The nanobody covered a mostly helical surface of shikimate kinase from Prochlorococcus marinus, where a patch of valines, isoleucines and a leucine ran onto neighbouring strands and was bordered by charged and polar side chains. All structures and binding effects here were computed rather than measured.

Target sequence: MDDLSRFNQVCKKLGGRNLYLVGMMGSGKSRTGPVLAKKLSYGFVDVDDVIEKVTNQSISEIFDQEGEIGFREIETQILQEIGQRHSLVVATGGGIVTRPENWGILHQGVVIWIDLDREIALSRLRSDETPRPLLQKNLDDNFDCLFKERLPIYLESDVHLSVREESPDDVAIGICTNLQLLLLKDEGLDGRQTIEE

Starting nanobody: QVQLQESGGGLVQAGGSLRLSCAASERISSILRMGWYRQAPGKEREFVATIDFIGRTNYADSVKGRFTISRDNAKNTVYLQMNSLKPEDTAVYYCAALKDFFSDDFDYWGQGTQVTVSS

Predicted structure:
Amino acid sequence: MDDLSRFNQVCKKLGGRNLYLVGMMGSGKSRTGPVLAKKLSYGFVDVDDVIEKVTNQSISEIFDQEGEIGFREIETQILQEIGQRHSLVVATGGGIVTRPENWGILHQGVVIWIDLDREIALSRLRSDETPRPLLQKNLDDNFDCLFKERLPIYLESDVHLSVREESPDDVAIGICTNLQLLLLKDEGLDGRQTIEE
Amino acid sequence: QVQLQESGGGLVQAGGSLRLSCAASERISSILRMGWYRQAPGKEREFVATIDFIGRTNYADSVKGRFTISRDNAKNTVYLQMNSLKPEDTAVYYCAALKDFFSDDFDYWGQGTQVTVSS
């Protein structure tokens, strides 16, 4: 089955369910998301961009005025509005998975964990144009601590895609292949005659 | 397709007050942001105030402290309370709504209501 046929089949089987991209900072959710959406004839939204558009404030301004608790409340409200829509690829902020009420929305769609290789993620983060010598010295430990904390949560995803140096196009193809396998498994529960011995 | 209907405009003396209303054809709780813009003769349309579905507000510097935007979800209506009116507030006031995540600007506009502040 060629890639175009696979994307078309997956789109039909999704039935308008949203696709939520989760993963660590720097994992390429906003690079891959638009490519995946185009291939599926889905729309693309980034939750942080929608927050800024709706509030007419930057994420930093919201944190300064409302703190993290206030930001997370806004984030959940925006996610709930996004969740009332259909046929969207949704790039999520790194912390969206940590708030339990968000999972009530995420599980109504398909949750896709983009698991970027640790060394590539750290290399990408180190190349940040803003010099931070002390933060760079502690970057590896901070990343590892956060990842260890979030790993059990990411494992609740419906699709786990390990990523290294693949292009956004190749990552989108990999997501589609895993979605095809997931959706075939779901269909097999009621109407498939089993021939396995 | 959101339809917006403004009301409450009119003639008022400087220092007076008016309250504009904007009724929406859909539940305003599903509209991401609503706002007021105004256009004086021979000038470009300018921002006045906005309120988002969370209730956060923003104002143009020229109206801060004098104008208050609010909403009533039960009546599907957004209000602009205008106090301490000045002759320079004279304009057609337009209601606007943003519903589409993909639009770069407000998706829907009302027909406008005239506000005239006499000296």

Residues were numbered sequentially along each chain, with no antibody scheme. In the starting model, the binder's CDR2 lay across target Val54, Ile74 and Ile78, CDR3 placed two phenylalanines near target Val45, and CDR1 reached target Lys53, Val54 and Glu81. A script made each mutant from the best design so far, called the template.

The first mutant, Phe53→Tyr + Arg56→Val, was predicted to bind more weakly than the starting design. Binder Phe53 had rested against target Val54, Gln77, Ile78 and Glu81, while binder Arg56 had hydrogen-bonded to target Gln57, touched Ile74 and formed a salt bridge with Glu66. A valine side chain could supply neither polar interaction. The mutant could not be placed reliably, however, and this pair alone did not show which swap was responsible.

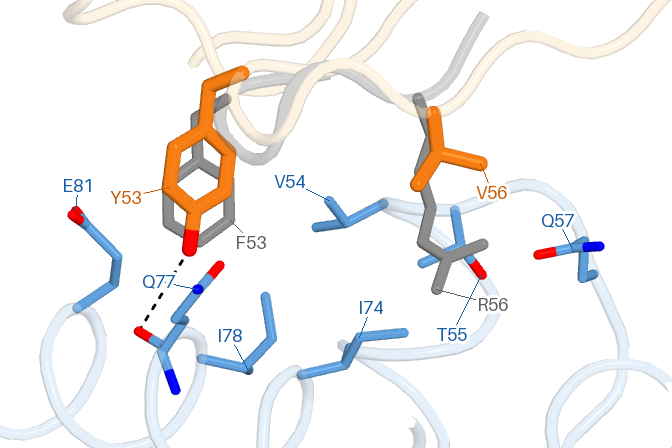
Phe53→Tyr + Arg56→Val, with old side chains gray, new ones orange and target residues blue, including Val54, Gln57, Ile74 and Gln77. Only one of the repeated predictions is pictured each time, with dashes for its possible hydrogen bonds; a bond that most other predictions lack is treated as absent in the text.

Asp52→Thr probably impaired predicted binding, and the template stayed as it was. Binder Asp52, in CDR2, had sat against target Val54. Threonine's branching close to the backbone may have fitted poorly there, but the modelled complex was too uncertain to confirm it.

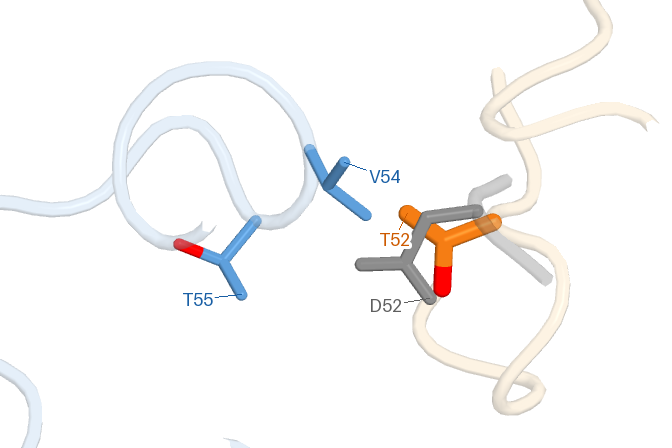
Asp52→Thr beside target Val54 and Thr55.

Phe53→Tyr on its own left predicted binding about the same. The ring stayed on target Val54 and Ile78, gave up Glu81 and gained a hydrogen bond to the backbone of Gln77. Elsewhere, close contact was lost between binder Arg56 and target Glu66, and between binder Phe101 and target Glu81. Gains and losses may have cancelled, and the template was unchanged. The result pointed to Arg56→Val as the likelier burden in the first mutant.

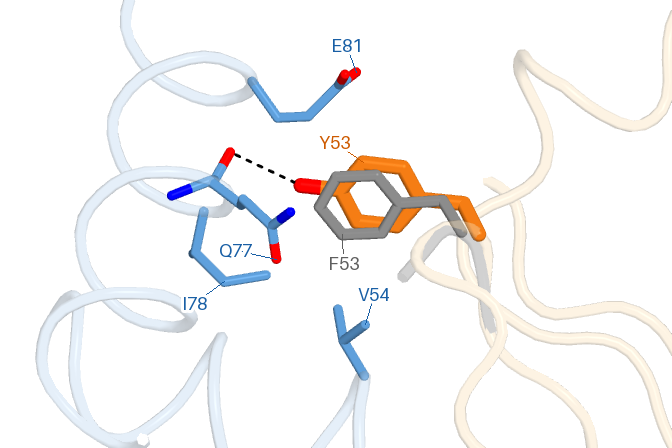
Phe53→Tyr among target Val54, Gln77, Ile78 and Glu81.

Asp52→Ala was predicted to improve binding and entered the template. Alanine kept the contact with target Val54, and binder Asp104 gained a salt bridge to target Lys53. A methyl group plausibly suited the nonpolar valine better than a carboxylate, which is costly to withdraw from water. Together with the threonine result, this suggested a site for something small and nonpolar.

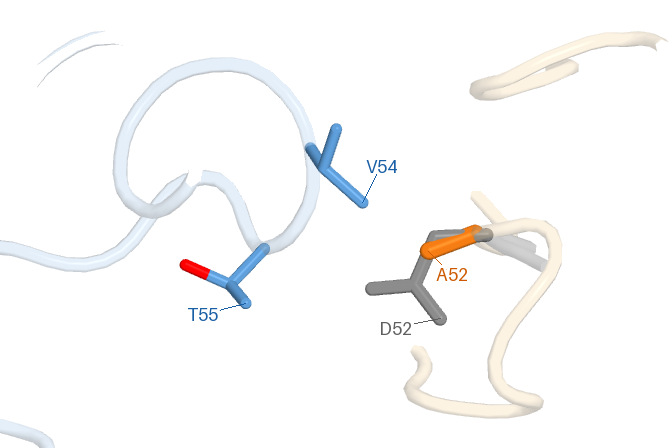
Asp52→Ala next to target Val54 and Thr55.

With Asn58→Arg, the nanobody was predicted to bind slightly more tightly, and this became the template. The CDR2 asparagine had hydrogen-bonded to the backbone of target Thr55 and Asn56. Arginine retained the bond to Asn56 and stretched along target Asn56 and Gln57, while binder Ile54 came into contact with target Val54. The added surface may have narrowly outweighed the lost bond.

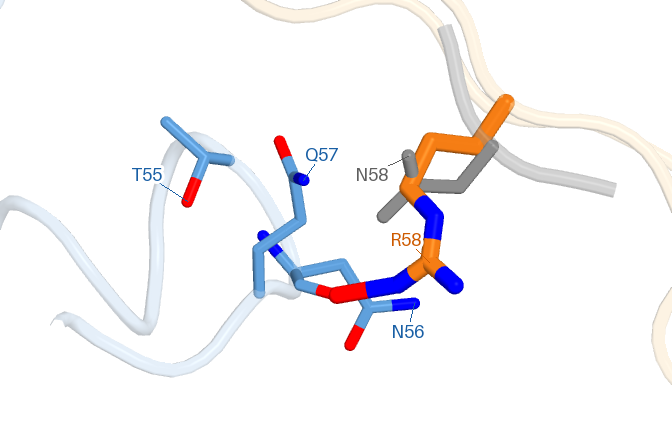
Asn58→Arg alongside target Thr55, Asn56 and Gln57.

Arg33→Asn was predicted to impair binding and was dropped. In CDR1, arginine had hydrogen-bonded to the backbone of target Lys53 and leaned on target Asn56. Asparagine bonded to the backbone of both Lys53 and Val54, and binder Thr50 gained a bond to target Asn56. However, binder Leu32, Arg58 and Phe101 lost their respective contacts with target Val54, Gln57 and Val45. Extra hydrogen bonds apparently did not compensate for a looser fit across the CDRs.

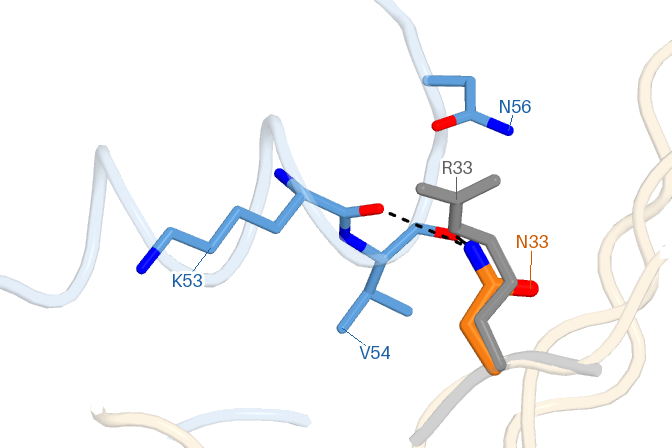
Arg33→Asn near target Lys53, Val54 and Asn56.

The Phe101→Ile mutant was predicted to bind far more weakly, so the template stood. This CDR3 phenylalanine had spanned target Val45, Val50, Glu81, Ile82 and Arg85, with its backbone hydrogen-bonded to target Lys53. A smaller, branched side chain may have filled that largely nonpolar site less well in this template, though no dependable model of the complex emerged.

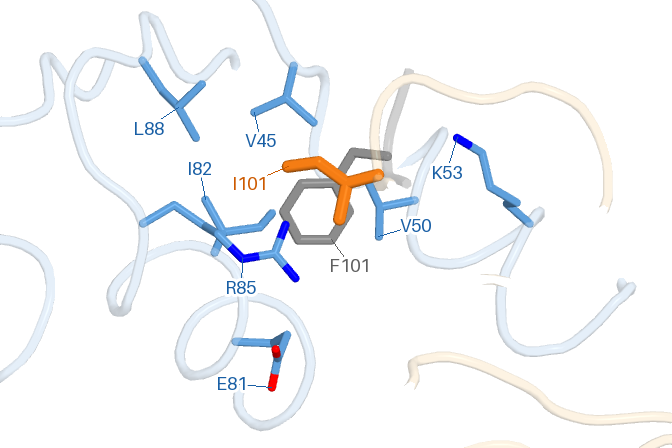
Phe101→Ile amid target Val45, Val50, Ile82 and Arg85.

Arg58→Asn + Phe101→Leu was predicted to impair binding only slightly and was not kept. Binder Leu101 held on to target Val45, Val50 and Arg85 and to the backbone bond with Lys53, but fell short of Glu81 and Ile82. Binder Asn58 kept its bond to target Asn56 without arginine's broader contact, and binder Arg33 and Arg56 gained hydrogen bonds to target Asn56 and Gln65, respectively. Undoing the small gain at position 58 could have explained the decline, so leucine seemed largely tolerated at 101.

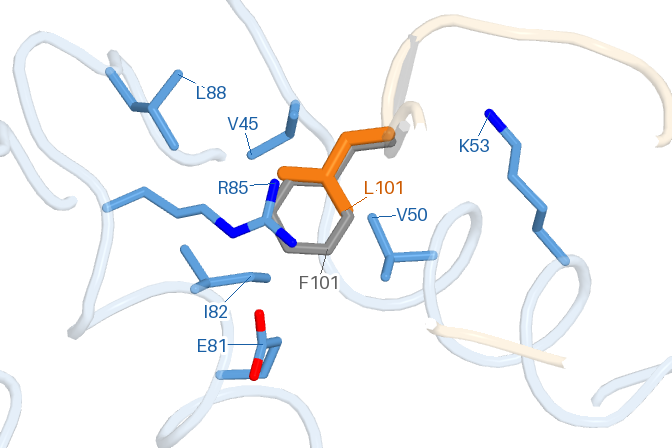
Phe101→Leu with target Val45, Val50, Ile82 and Arg85.

Phe53→Tyr + Arg58→Asn was predicted to bind more tightly, and both swaps were carried forward. Binder Tyr53 again traded contact with target Glu81 for a hydrogen bond to the Gln77 backbone, keeping Val54 and Ile78. Binder Asn58 bonded to the backbone of target Asn56 and touched Gln57, and binder Thr50 settled against target Asn56. This design differed from the earlier Asp52→Ala template only by Tyr53, which suggested that tyrosine helped alongside Ala52 despite being neutral alongside Asp52.

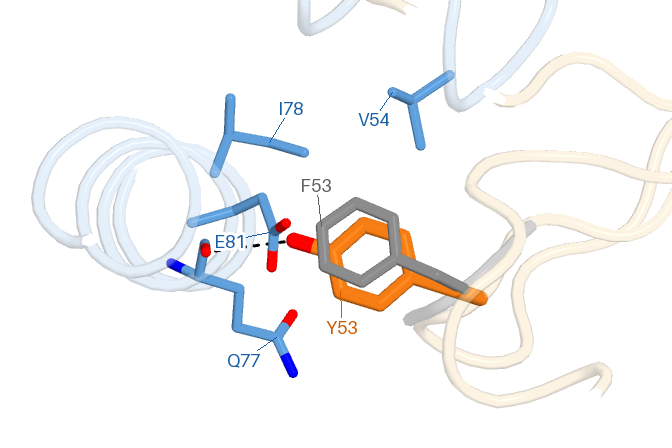
Phe53→Tyr facing target Val54, Gln77, Ile78 and Glu81.

Lys99→Thr was predicted to impair binding and was set aside. Both side chains at this CDR3 position only grazed target Arg85, so direct contacts did not explain the result. Binder Leu32 lost target Val54 and binder Thr50 lost target Asn56, hinting at an indirect effect through loop shape.

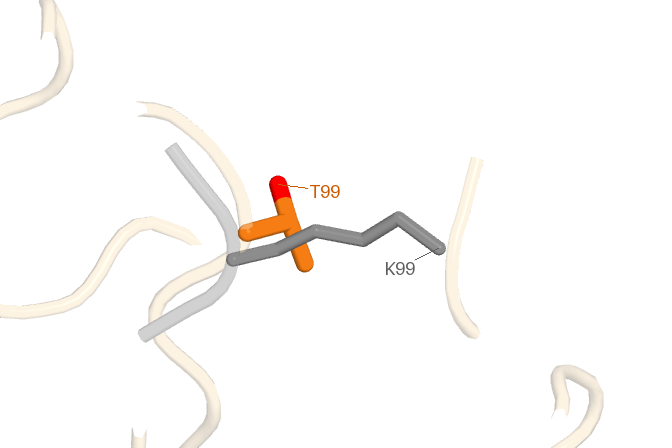
Lys99→Thr, with no target residue close enough to be drawn.

Phe102→Leu gave a mutant predicted to bind more tightly, which became the template. In CDR3, phenylalanine had touched target Val45 and Leu88, whereas leucine touched only Val45. The contacts offered no clear reason for the gain, although a smaller hydrophobic group may have sat more easily against the target's strand.

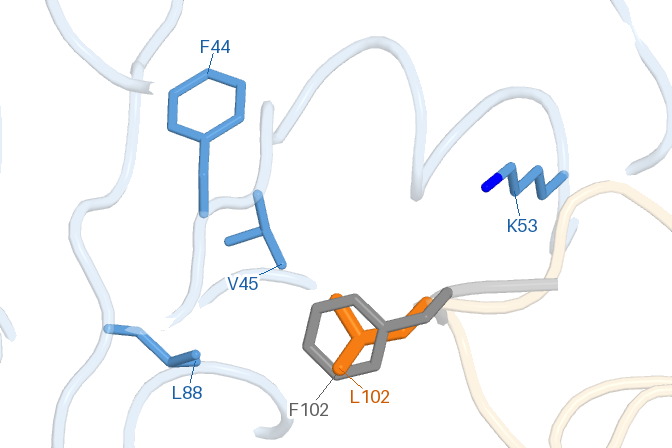
Phe102→Leu by target Phe44, Val45, Lys53 and Leu88.

Asp104→Glu made no appreciable difference to predicted binding and was not adopted. Either acid in CDR3 made only marginal contact with target Lys53, so the extra methylene seemed to offer little. Binder Arg56 lost its hydrogen bond to target Gln65 without an evident net cost.

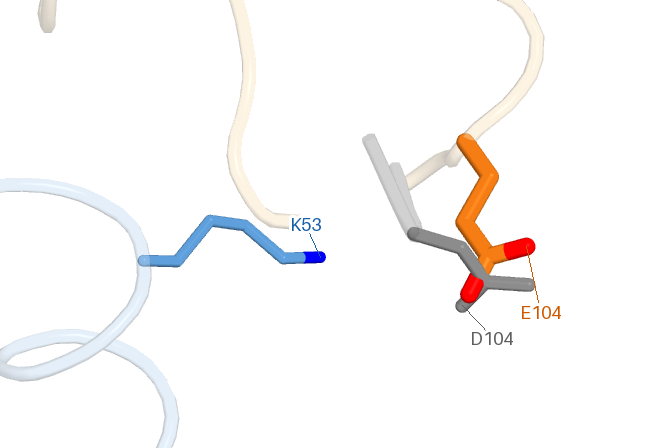
Asp104→Glu near target Lys53.

Arg56→Leu + Leu102→Glu was predicted to impair binding severely and was discarded. Binder Arg56 had lain along target Thr55, Glu66 and Ile74, with hydrogen bonds to Gln57 and Gln65 and a salt bridge to Glu66. Leucine merely touched Thr55 and Gln57. Binder Glu102 left target Val45, as did binder Phe101, and the salt bridge from binder Asp100 to target Arg85 disappeared. Removing a paired charge and placing a new one on a nonpolar patch could both have hurt, but their shares could not be separated.

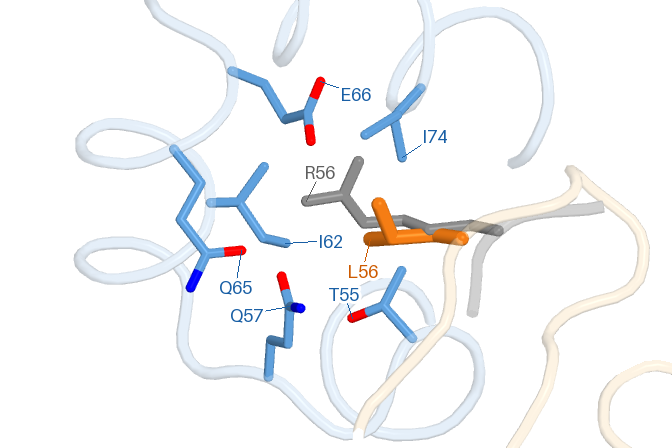
Arg56→Leu among target Thr55, Gln57, Gln65, Glu66 and Ile74.

With Tyr53→Trp, the nanobody was predicted to bind far more weakly, and tyrosine stayed. Tryptophan only brushed target Val54 and Gln77, losing the Ile78 contact and the backbone hydrogen bond. Binder Leu32 also came away from target Val54 and Glu81, and binder Ile54 from target Gln77. The indole was probably too bulky for this site, and new contacts elsewhere did not appear to compensate.

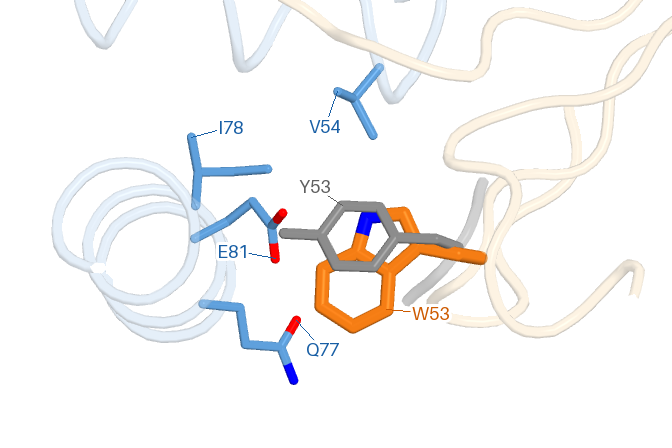
Tyr53→Trp beside target Val54, Gln77, Ile78 and Glu81.

Phe101→Ile, repeated on the current template, left predicted binding essentially unchanged and was not taken up. Isoleucine kept target Val45, Val50 and Arg85 and the backbone bond to Lys53, but lost Ile82 and Leu88. Binder Asp100 lost its salt bridge, while binder Leu102 reached target Gly43 and binder Thr50 bonded to target Asn56. The same swap had been very costly on a template that differed at positions 53, 58 and 102. Its effect therefore seemed to depend on context, though no one of those differences could be singled out.

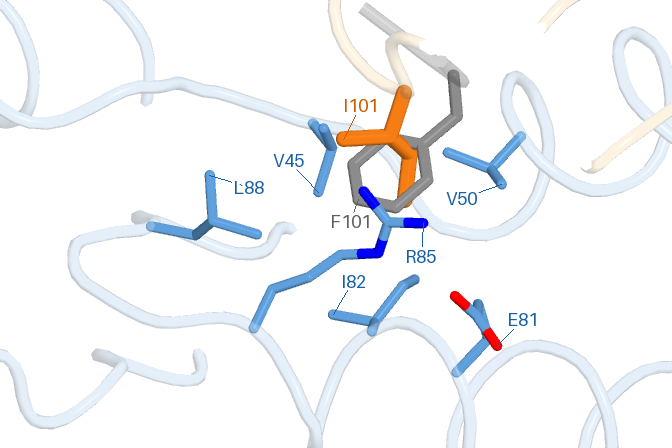
Phe101→Ile surrounded by target Val45, Val50, Ile82, Arg85 and Leu88.

Arg56→Thr was predicted to impair binding and was rejected. Threonine scarcely reached target Gln57 and Ile74, forfeiting the salt bridge to Glu66 and the hydrogen bonds to Gln57 and Gln65. New contacts from binder Leu98 to target Val54 and binder Phe106 to target Lys53 were apparently insufficient. As a lone swap, it supported the inference that arginine's length and charge mattered here.

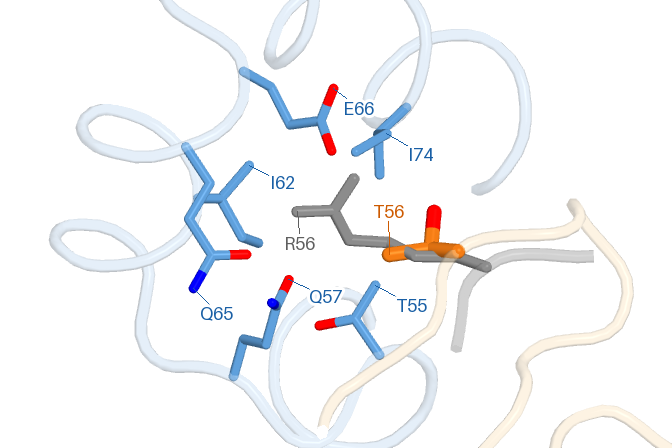
Arg56→Thr with target Thr55, Gln57, Gln65, Glu66 and Ile74.

The best design overall carried Asp52→Ala + Phe53→Tyr + Phe102→Leu, with position 58 back at its original asparagine. It was predicted to bind far more tightly than the starting nanobody, and its interface was modelled with moderate confidence.

Final nanobody: QVQLQESGGGLVQAGGSLRLSCAASERISSILRMGWYRQAPGKEREFVATIAYIGRTNYADSVKGRFTISRDNAKNTVYLQMNSLKPEDTAVYYCAALKDFLSDDFDYWGQGTQVTVSS

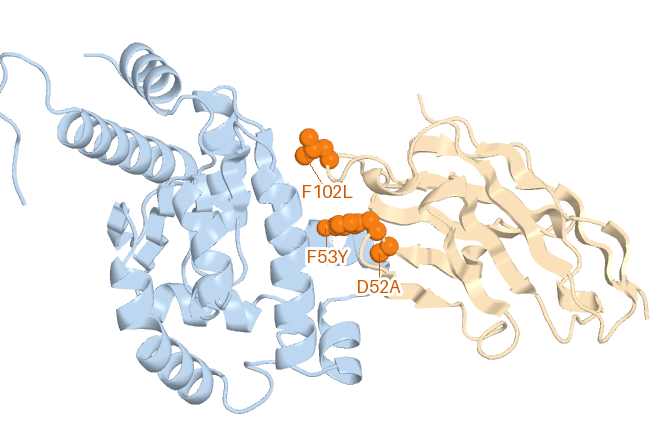
The whole final complex, with the target pale blue, the binder pale orange and the side chains of binder Ala52, Tyr53 and Leu102 as orange spheres.

Against this target, the predictions favored closely fitting nonpolar groups flanked by long polar ones. In CDR2, that meant a small alanine at 52 against target Val54, a tyrosine at 53 covering target Val54 and Ile78 while bonding to the Gln77 backbone, and an arginine at 56 reaching target Gln57, Gln65 and Glu66. In CDR1, arginine at 33 was preferred to asparagine beside target Lys53 and Asn56. In CDR3, the predictions favored hydrophobic side chains at 101 and 102 over the patch around target Val45, with phenylalanine the most dependable at 101 and leucine preferred at 102. Positions 58 and 104 were less sensitive to the swaps tried. The predictions argued against aspartate and probably threonine at 52, tryptophan at 53, shorter uncharged residues at 56, threonine at 99 and, on the weaker evidence of a paired swap, an acid at 102.